Antibody Recognition of an Archaeal HicB-like Antitoxin

The site considered here, on an archaeal HicB-like antitoxin, asks a binder to handle different kinds of chemistry side by side. A helical face sets hydrophobic side chains among acidic ones, which are costly to bury without a partner, while the neighbouring strands and loop expose backbone groups that need well-placed hydrogen bonds. Every structure and outcome below comes from computation, and no binding has been tested experimentally.

The target sequence is: MGKPKHYLDIVIVKEKLSTGRPVFVAHCTSLGITSQGSTVEDATKNIKEAIDLYLEECPEKVEEVTSESPPTFSFVEV

The starting antibody Fv is: VH: QVQLVESGPEMRKPGESLKISCKTSGYNFNRYWIAWVRQLPGKGLQWMGIIYPGRGEKRYHPSVQGHVTMSTDSSLTTAYLQWSSLKASDTGIYYCARISPFQISPDEGESWGQGTLVTVSS VL: DIQLTQSPDSLAVSLGERATINCKSSQSIVSKKLGRSGLAWYQHKSGQPPKLLFFWASIRASGVSDRFSGSGSGTDFTLTIDNLQAEDVALYYCQHFRPFEFNFGQGTKLEIK

Predicted structure:
């Protein structure tokens, strides 16, 4: 029996800075943490670091906001 | 364009109630925390608390715990700061700010209201 | 609870010269995970909201002049303003940030000599 893994969902959206330059903004809605990057990979890395810092300070949040299996996400065009 | 527009100046007497507002626009209200920060006469900046509309979580600075109440209305994208009984020592300027508690990259998550002057005197 | 003490409380510096503002925390504010200090600097001019200058001690916020620099780690931090301009007259605050704690220093008033 392996150790349980903990997962948090994030949402990454493409936005524009006030200068008009594109940016990817990552949101962890469960914690209210936001990070950004010039690529999806950078935004993901940055928000992972921010989440890790938050959970270091508030370890009780792990059980409160994470799941033991990866969530599935989908989207629809409207 | 992210905007936080605070309610106008208030004059009150000690013991009166007051609710001031911070109307937000240009972003998803439920994805960010709102902080309240005040400046009292002759004193520096003091954070008062933070509130997260997405889950309804809030935390107060100990010096204002039990004296003020923070709340939000997501349908109006508005945050509120409320006193049930004002003191003369509450006179000051009250700012709301959109924040992310732990930013790794530049200050994109942070935007401020213009401030609400609250004057409490007899 | 982390206390931040700024020094000096007030300073006057001639135009074109360097202003130096220090901030000391009551204990180390270094994140073990990142090796970065959870410290920000704010500028507060009368009639305006506070403006973020630096976070993580030395990372410049968008739109902040390169005449400003932030440095330090652990417990001792410095904000430096080179080539001082009249527009730099303001109150300056350091701030410790971490989840659920955003304490400001007492502030430093910067004036033109």

Binder residues are marked HC for the heavy chain and LC for the light chain, and numbering runs sequentially along each chain. At the start, HC CDR1 and CDR2 cover the target from H27 to T34, HC CDR3 spans strand and helix, and the LC loops meet the helical face. Each variant is made from, and compared with, the best design so far, called the current lead.

The first variant combines HC Y52→K and HC I104→V, and its predicted rank is essentially unchanged. The tyrosine lies against target T29, L31 and G32 and hydrogen-bonds to the T29 backbone, whereas lysine touches only G32. The shorter valine keeps target N46 and E49 but no longer reaches A50. A new salt bridge from LC R98 to target E56 may offset these losses. The starting design remains the lead.

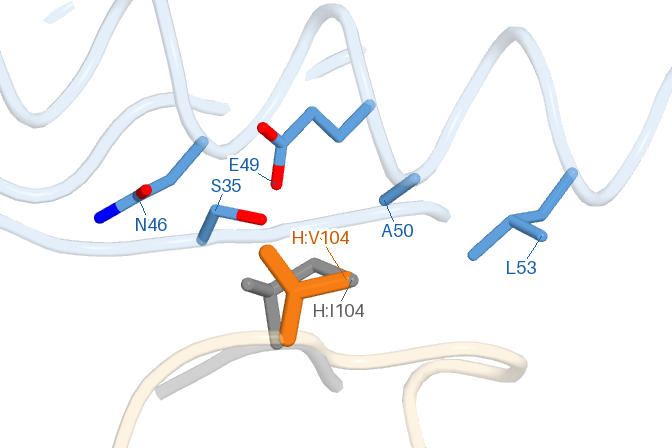
HC I104→V near target N46, E49 and A50, with the old side chain in gray, the new one in orange and target residues in blue. In every panel, a dashed line is a polar contact in that particular model; the discussion ignores those that don't recur across predictions.

HC E57→M with HC S100→N is predicted to diminish binding. In the lead, the glutamate in CDR2 forms a salt bridge with target K61, and the serine in CDR3 hydrogen-bonds to the backbone of target T34. Neutral methionine cannot supply that charge pairing, but the variant cannot be placed reliably on the target, so neither mutation can be singled out.

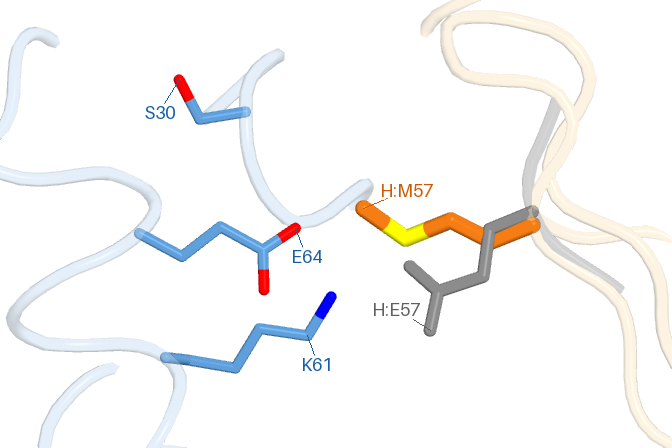
HC E57→M near target S30, K61 and E64, with the variant laid onto the lead's pose.

HC S100→P alone comes out about level in the prediction and is not kept. Proline has no hydroxyl for the target T34 backbone and makes no lasting contact, and HC E108 also loses touch with target Q36. The serine's hydrogen bond therefore appears dispensable in this setting.

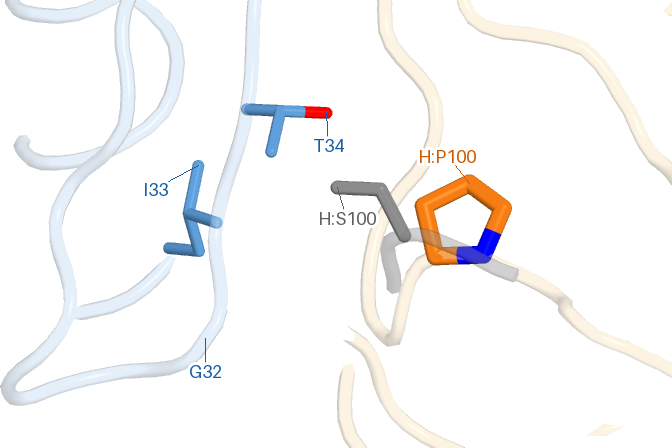
HC S100→P beside target G32, I33 and T34.

Pairing HC R31→F with LC K33→R yields no clear predicted change. In HC CDR1, the arginine rests on target H27, and phenylalanine covers T29 as well. In LC CDR1, the lysine lies against target D52, while arginine forms a salt bridge with it, touches L53 and makes a backbone hydrogen bond to E56. The added contacts do not translate into a higher rank, and the lead stands.

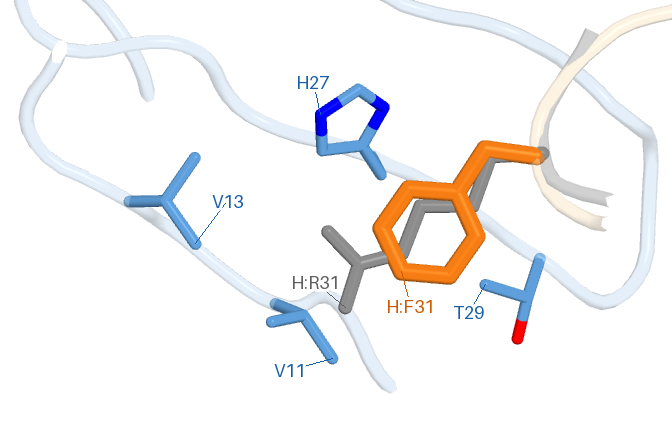
HC R31→F near target V11, V13, H27 and T29.

The variant carrying HC S100→D and HC F102→Y ranks lower. No trustworthy pose emerges, so any explanation rests on the lead, where the serine bonds to the target T34 backbone and the phenylalanine sits on target L53 and Y54. A carboxylate beside the strand or a hydroxyl in the hydrophobic patch could each be costly to bury.

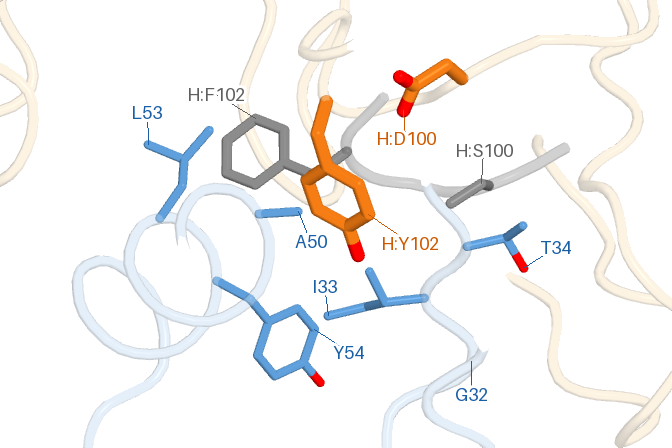
HC F102→Y and HC S100→D near target I33, T34, L53 and Y54.

HC S105→L together with LC P99→E leaves predicted binding much as it was. Leucine trades the serine's hydrogen bond to the target Q36 backbone for packing against S35 and Q36. In LC CDR3, glutamate gives up the proline's packing on target Y54 and E57 for a backbone hydrogen bond to the latter. HC CDR3 meanwhile reaches target L17 but loses N46 and E49. The exchanges seem to cancel, and neither mutation is retained.

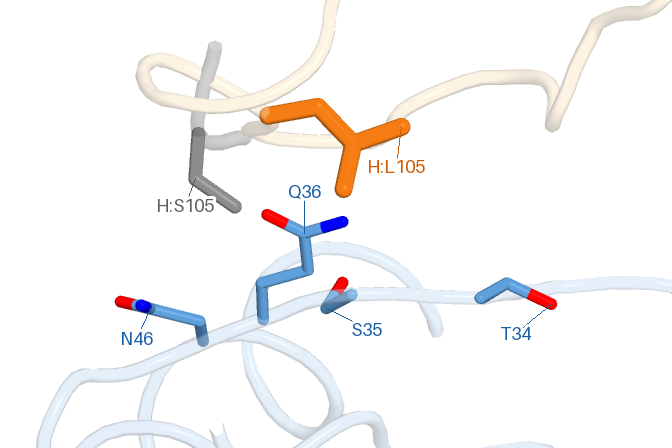
HC S105→L near target S35, Q36 and N46.

HC E57→P and LC L34→R together bring a large predicted loss. Proline removes the charge that pairs with target K61 and may distort HC CDR2, while arginine replaces an LC CDR1 leucine lying against target E49 and L53. The complex is too uncertain to show which change matters, although this is the second variant to fall behind after losing the HC glutamate.

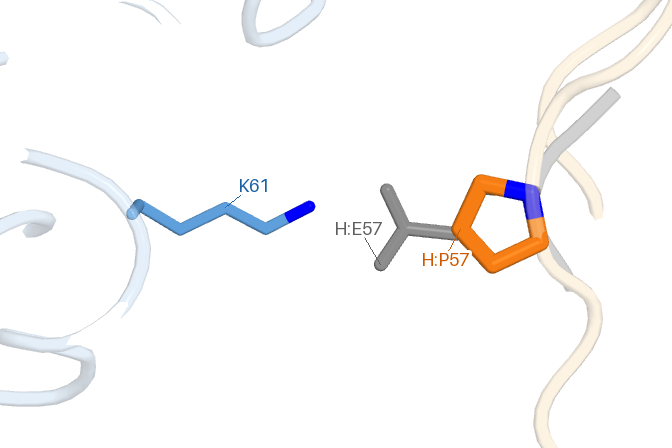
HC E57→P near target K61, with the variant laid onto the lead's pose.

With HC F102→V and LC G38→R, the design comes out ahead in the prediction. Valine keeps the phenylalanine's contacts with target L53 and Y54 and adds I33 and A50, suggesting that a compact side chain settles well between strand and helix. In LC CDR1, where glycine has no lasting contact, arginine forms salt bridges with target E56 and E57 and hydrogen-bonds to the L53 backbone. HC I104 loses target N46 and E49. Either mutation could account for the gain, and both pass into the new lead.

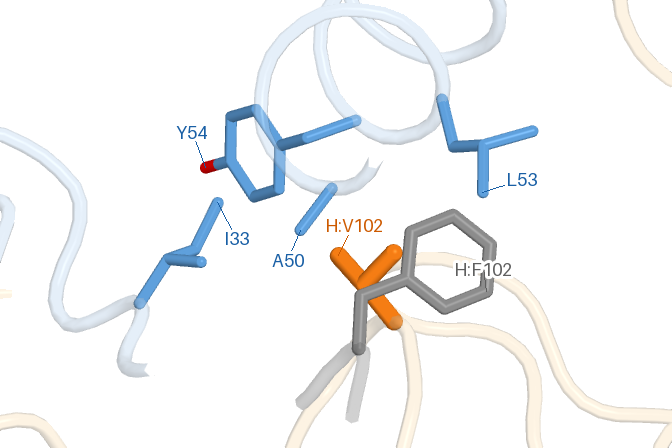
HC F102→V among target I33, A50, L53 and Y54.

HC R31→F, this time accompanied by HC G54→L, is predicted to boost binding. Phenylalanine covers target H27 and T29, as the arginine already does in this lead, and leucine in CDR2 adds packing on T29 where glycine offers none. A more complete nonpolar cover over this region is a plausible cause. Since the phenylalanine appeared earlier in a neutral pair, the leucine or the changed background may matter, but neither is tested alone. Both mutations are carried forward.

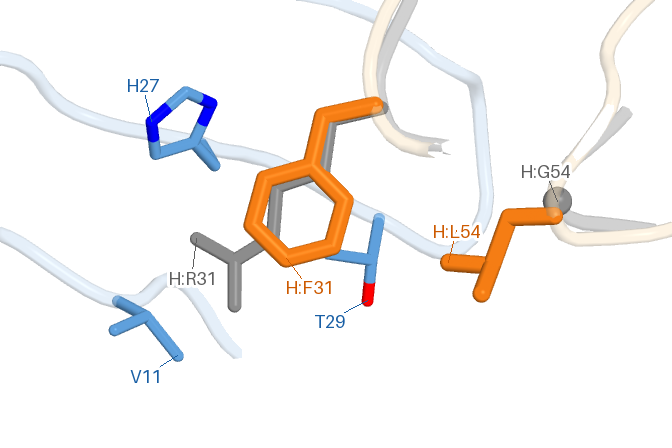
HC R31→F and HC G54→L near target V11, H27 and T29.

The single mutation LC R98→Q comes out behind in the prediction. Glutamine still lies against target E57, but it cannot form the arginine's salt bridge. With no other contact changing, the result points to the value of a positive charge at this CDR3 position.

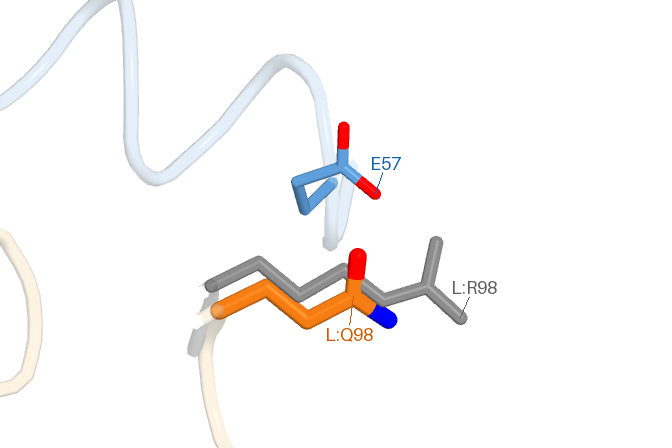
LC R98→Q beside target E57.

Combining HC Y32→V with LC R98→K gives a predicted loss. Lysine preserves both the packing and the salt bridge with target E57. Valine, however, only grazes target T34, where the CDR1 tyrosine spans H27 and T34. The missing ring is the likelier cause, though a preference for arginine over lysine cannot be excluded.

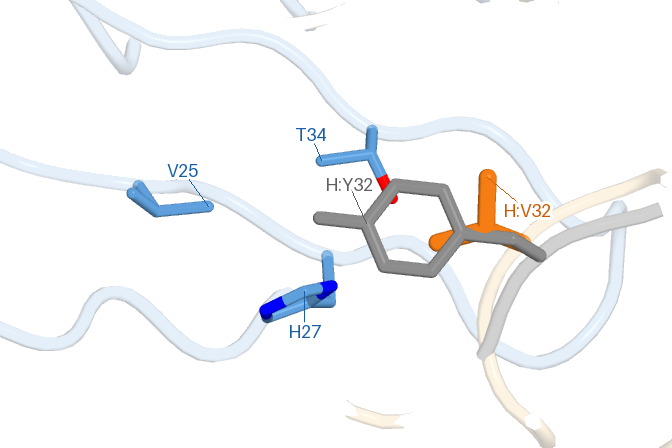
HC Y32→V near target V25, H27 and T34.

LC L34→K on its own produces a predicted gain and becomes the current lead. In the preceding lead, the leucine touches only target L53. Lysine keeps that contact and adds a salt bridge with target E49, and HC S100 regains its bond to the target T34 backbone, although LC CDR3 loses target C58. A nonpolar stem with a charged tip seems well suited to this boundary between hydrophobic and acidic surface. The earlier arginine here came with HC E57→P, so its result need not reflect the charge.

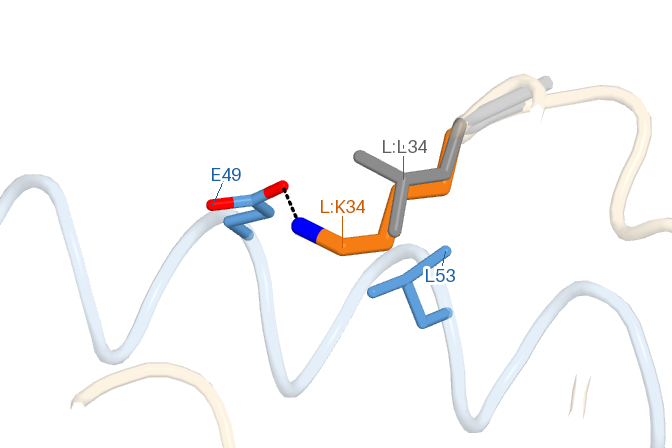
LC L34→K beside target E49 and L53.

HC S100→E ranks lower than this lead. Glutamate retains a hydrogen bond to the target T34 backbone and adds packing on I33 and T34. Nearby, however, HC Y52 loses its hold on target T29, and the hydrogen bond from HC W33 moves from the target L31 backbone to G32. These shifts, or the cost of burying a carboxylate, may explain the result, and the latter would also fit the aspartate variant.

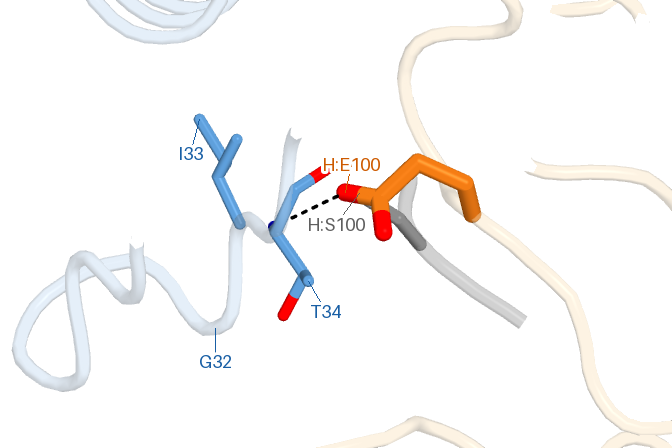
HC S100→E beside target G32, I33 and T34.

HC F31→G is predicted to diminish binding. The phenylalanine lies across target H27 and T29, whereas glycine only brushes H27 and T34. A substantial side chain appears useful here, though this does not establish that phenylalanine outperforms the original arginine.

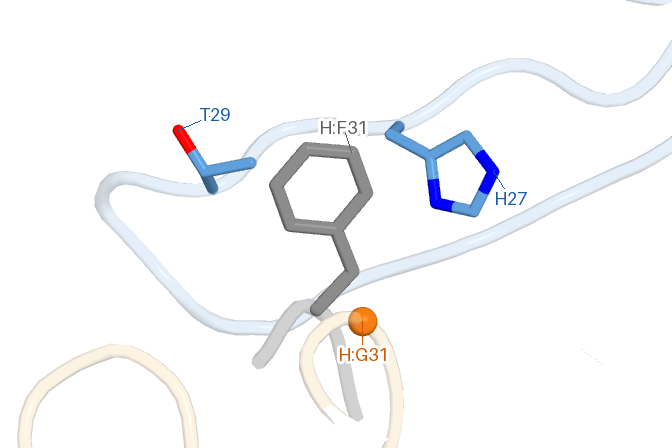
HC F31→G near target H27 and T29.

HC S100→Y ranks about level with the current lead and is not adopted. Tyrosine replaces the serine's bond to the target T34 backbone with packing on T34 and S35 and a hydrogen bond to Q36. HC W33 shifts as it does with glutamate, and HC Y52 again loses its bond to the target T29 backbone. Bulk is evidently tolerated, which makes charge the more plausible problem for glutamate.

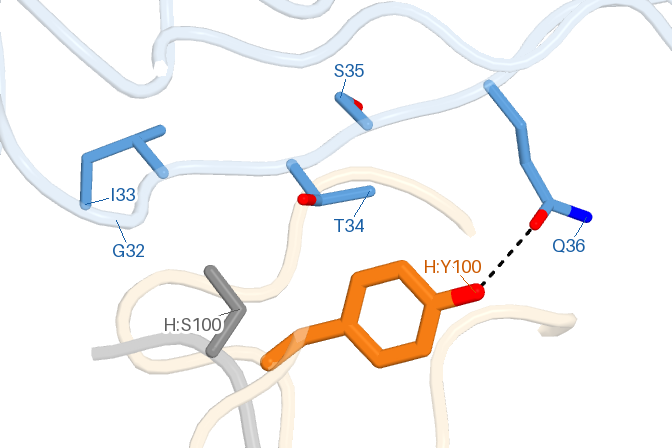
HC S100→Y near target T34, S35 and Q36.

The best design overall carries HC R31→F, G54→L and F102→V with LC L34→K and G38→R. It ranks far higher than the start, although its modelled interface is only moderately certain.

Its sequence is: VH: QVQLVESGPEMRKPGESLKISCKTSGYNFNFYWIAWVRQLPGKGLQWMGIIYPLRGEKRYHPSVQGHVTMSTDSSLTTAYLQWSSLKASDTGIYYCARISPVQISPDEGESWGQGTLVTVSS VL: DIQLTQSPDSLAVSLGERATINCKSSQSIVSKKKGRSRLAWYQHKSGQPPKLLFFWASIRASGVSDRFSGSGSGTDFTLTIDNLQAEDVALYYCQHFRPFEFNFGQGTKLEIK

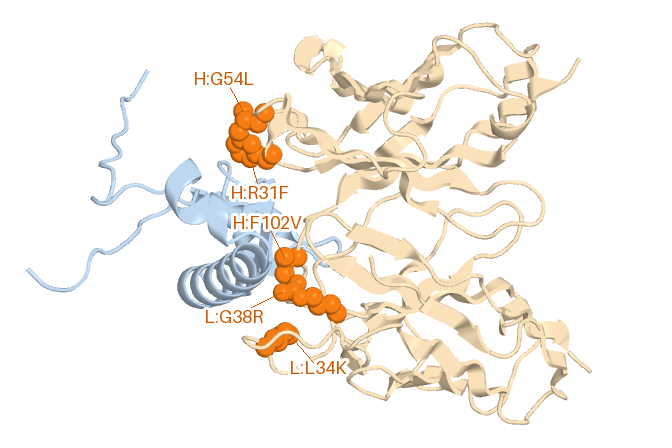
The final complex, with the target in pale blue, the binder in pale orange and side chains that differ from the start as orange spheres.

The predictions favor a binder that meets the target's acidic helical face with long, basic side chains: LC K34 for target E49, LC R38 for target E56 and E57, and LC R98 for target E57. The hydrophobic patch at target A50, L53 and Y54 suits a nonpolar residue such as HC V102. Target H27, T29 and T34 are best covered by substantial side chains, here HC F31, Y32 and L54, while HC W33 and Y52 hydrogen-bond to the target's loop backbone. The predictions argue against stripping away the HC CDR1 side chains, neutralizing LC R98 or placing an acid at HC position 100, where serine, proline and tyrosine are all tolerated. They also favor keeping HC E57 opposite target K61, although that evidence comes only from paired mutations.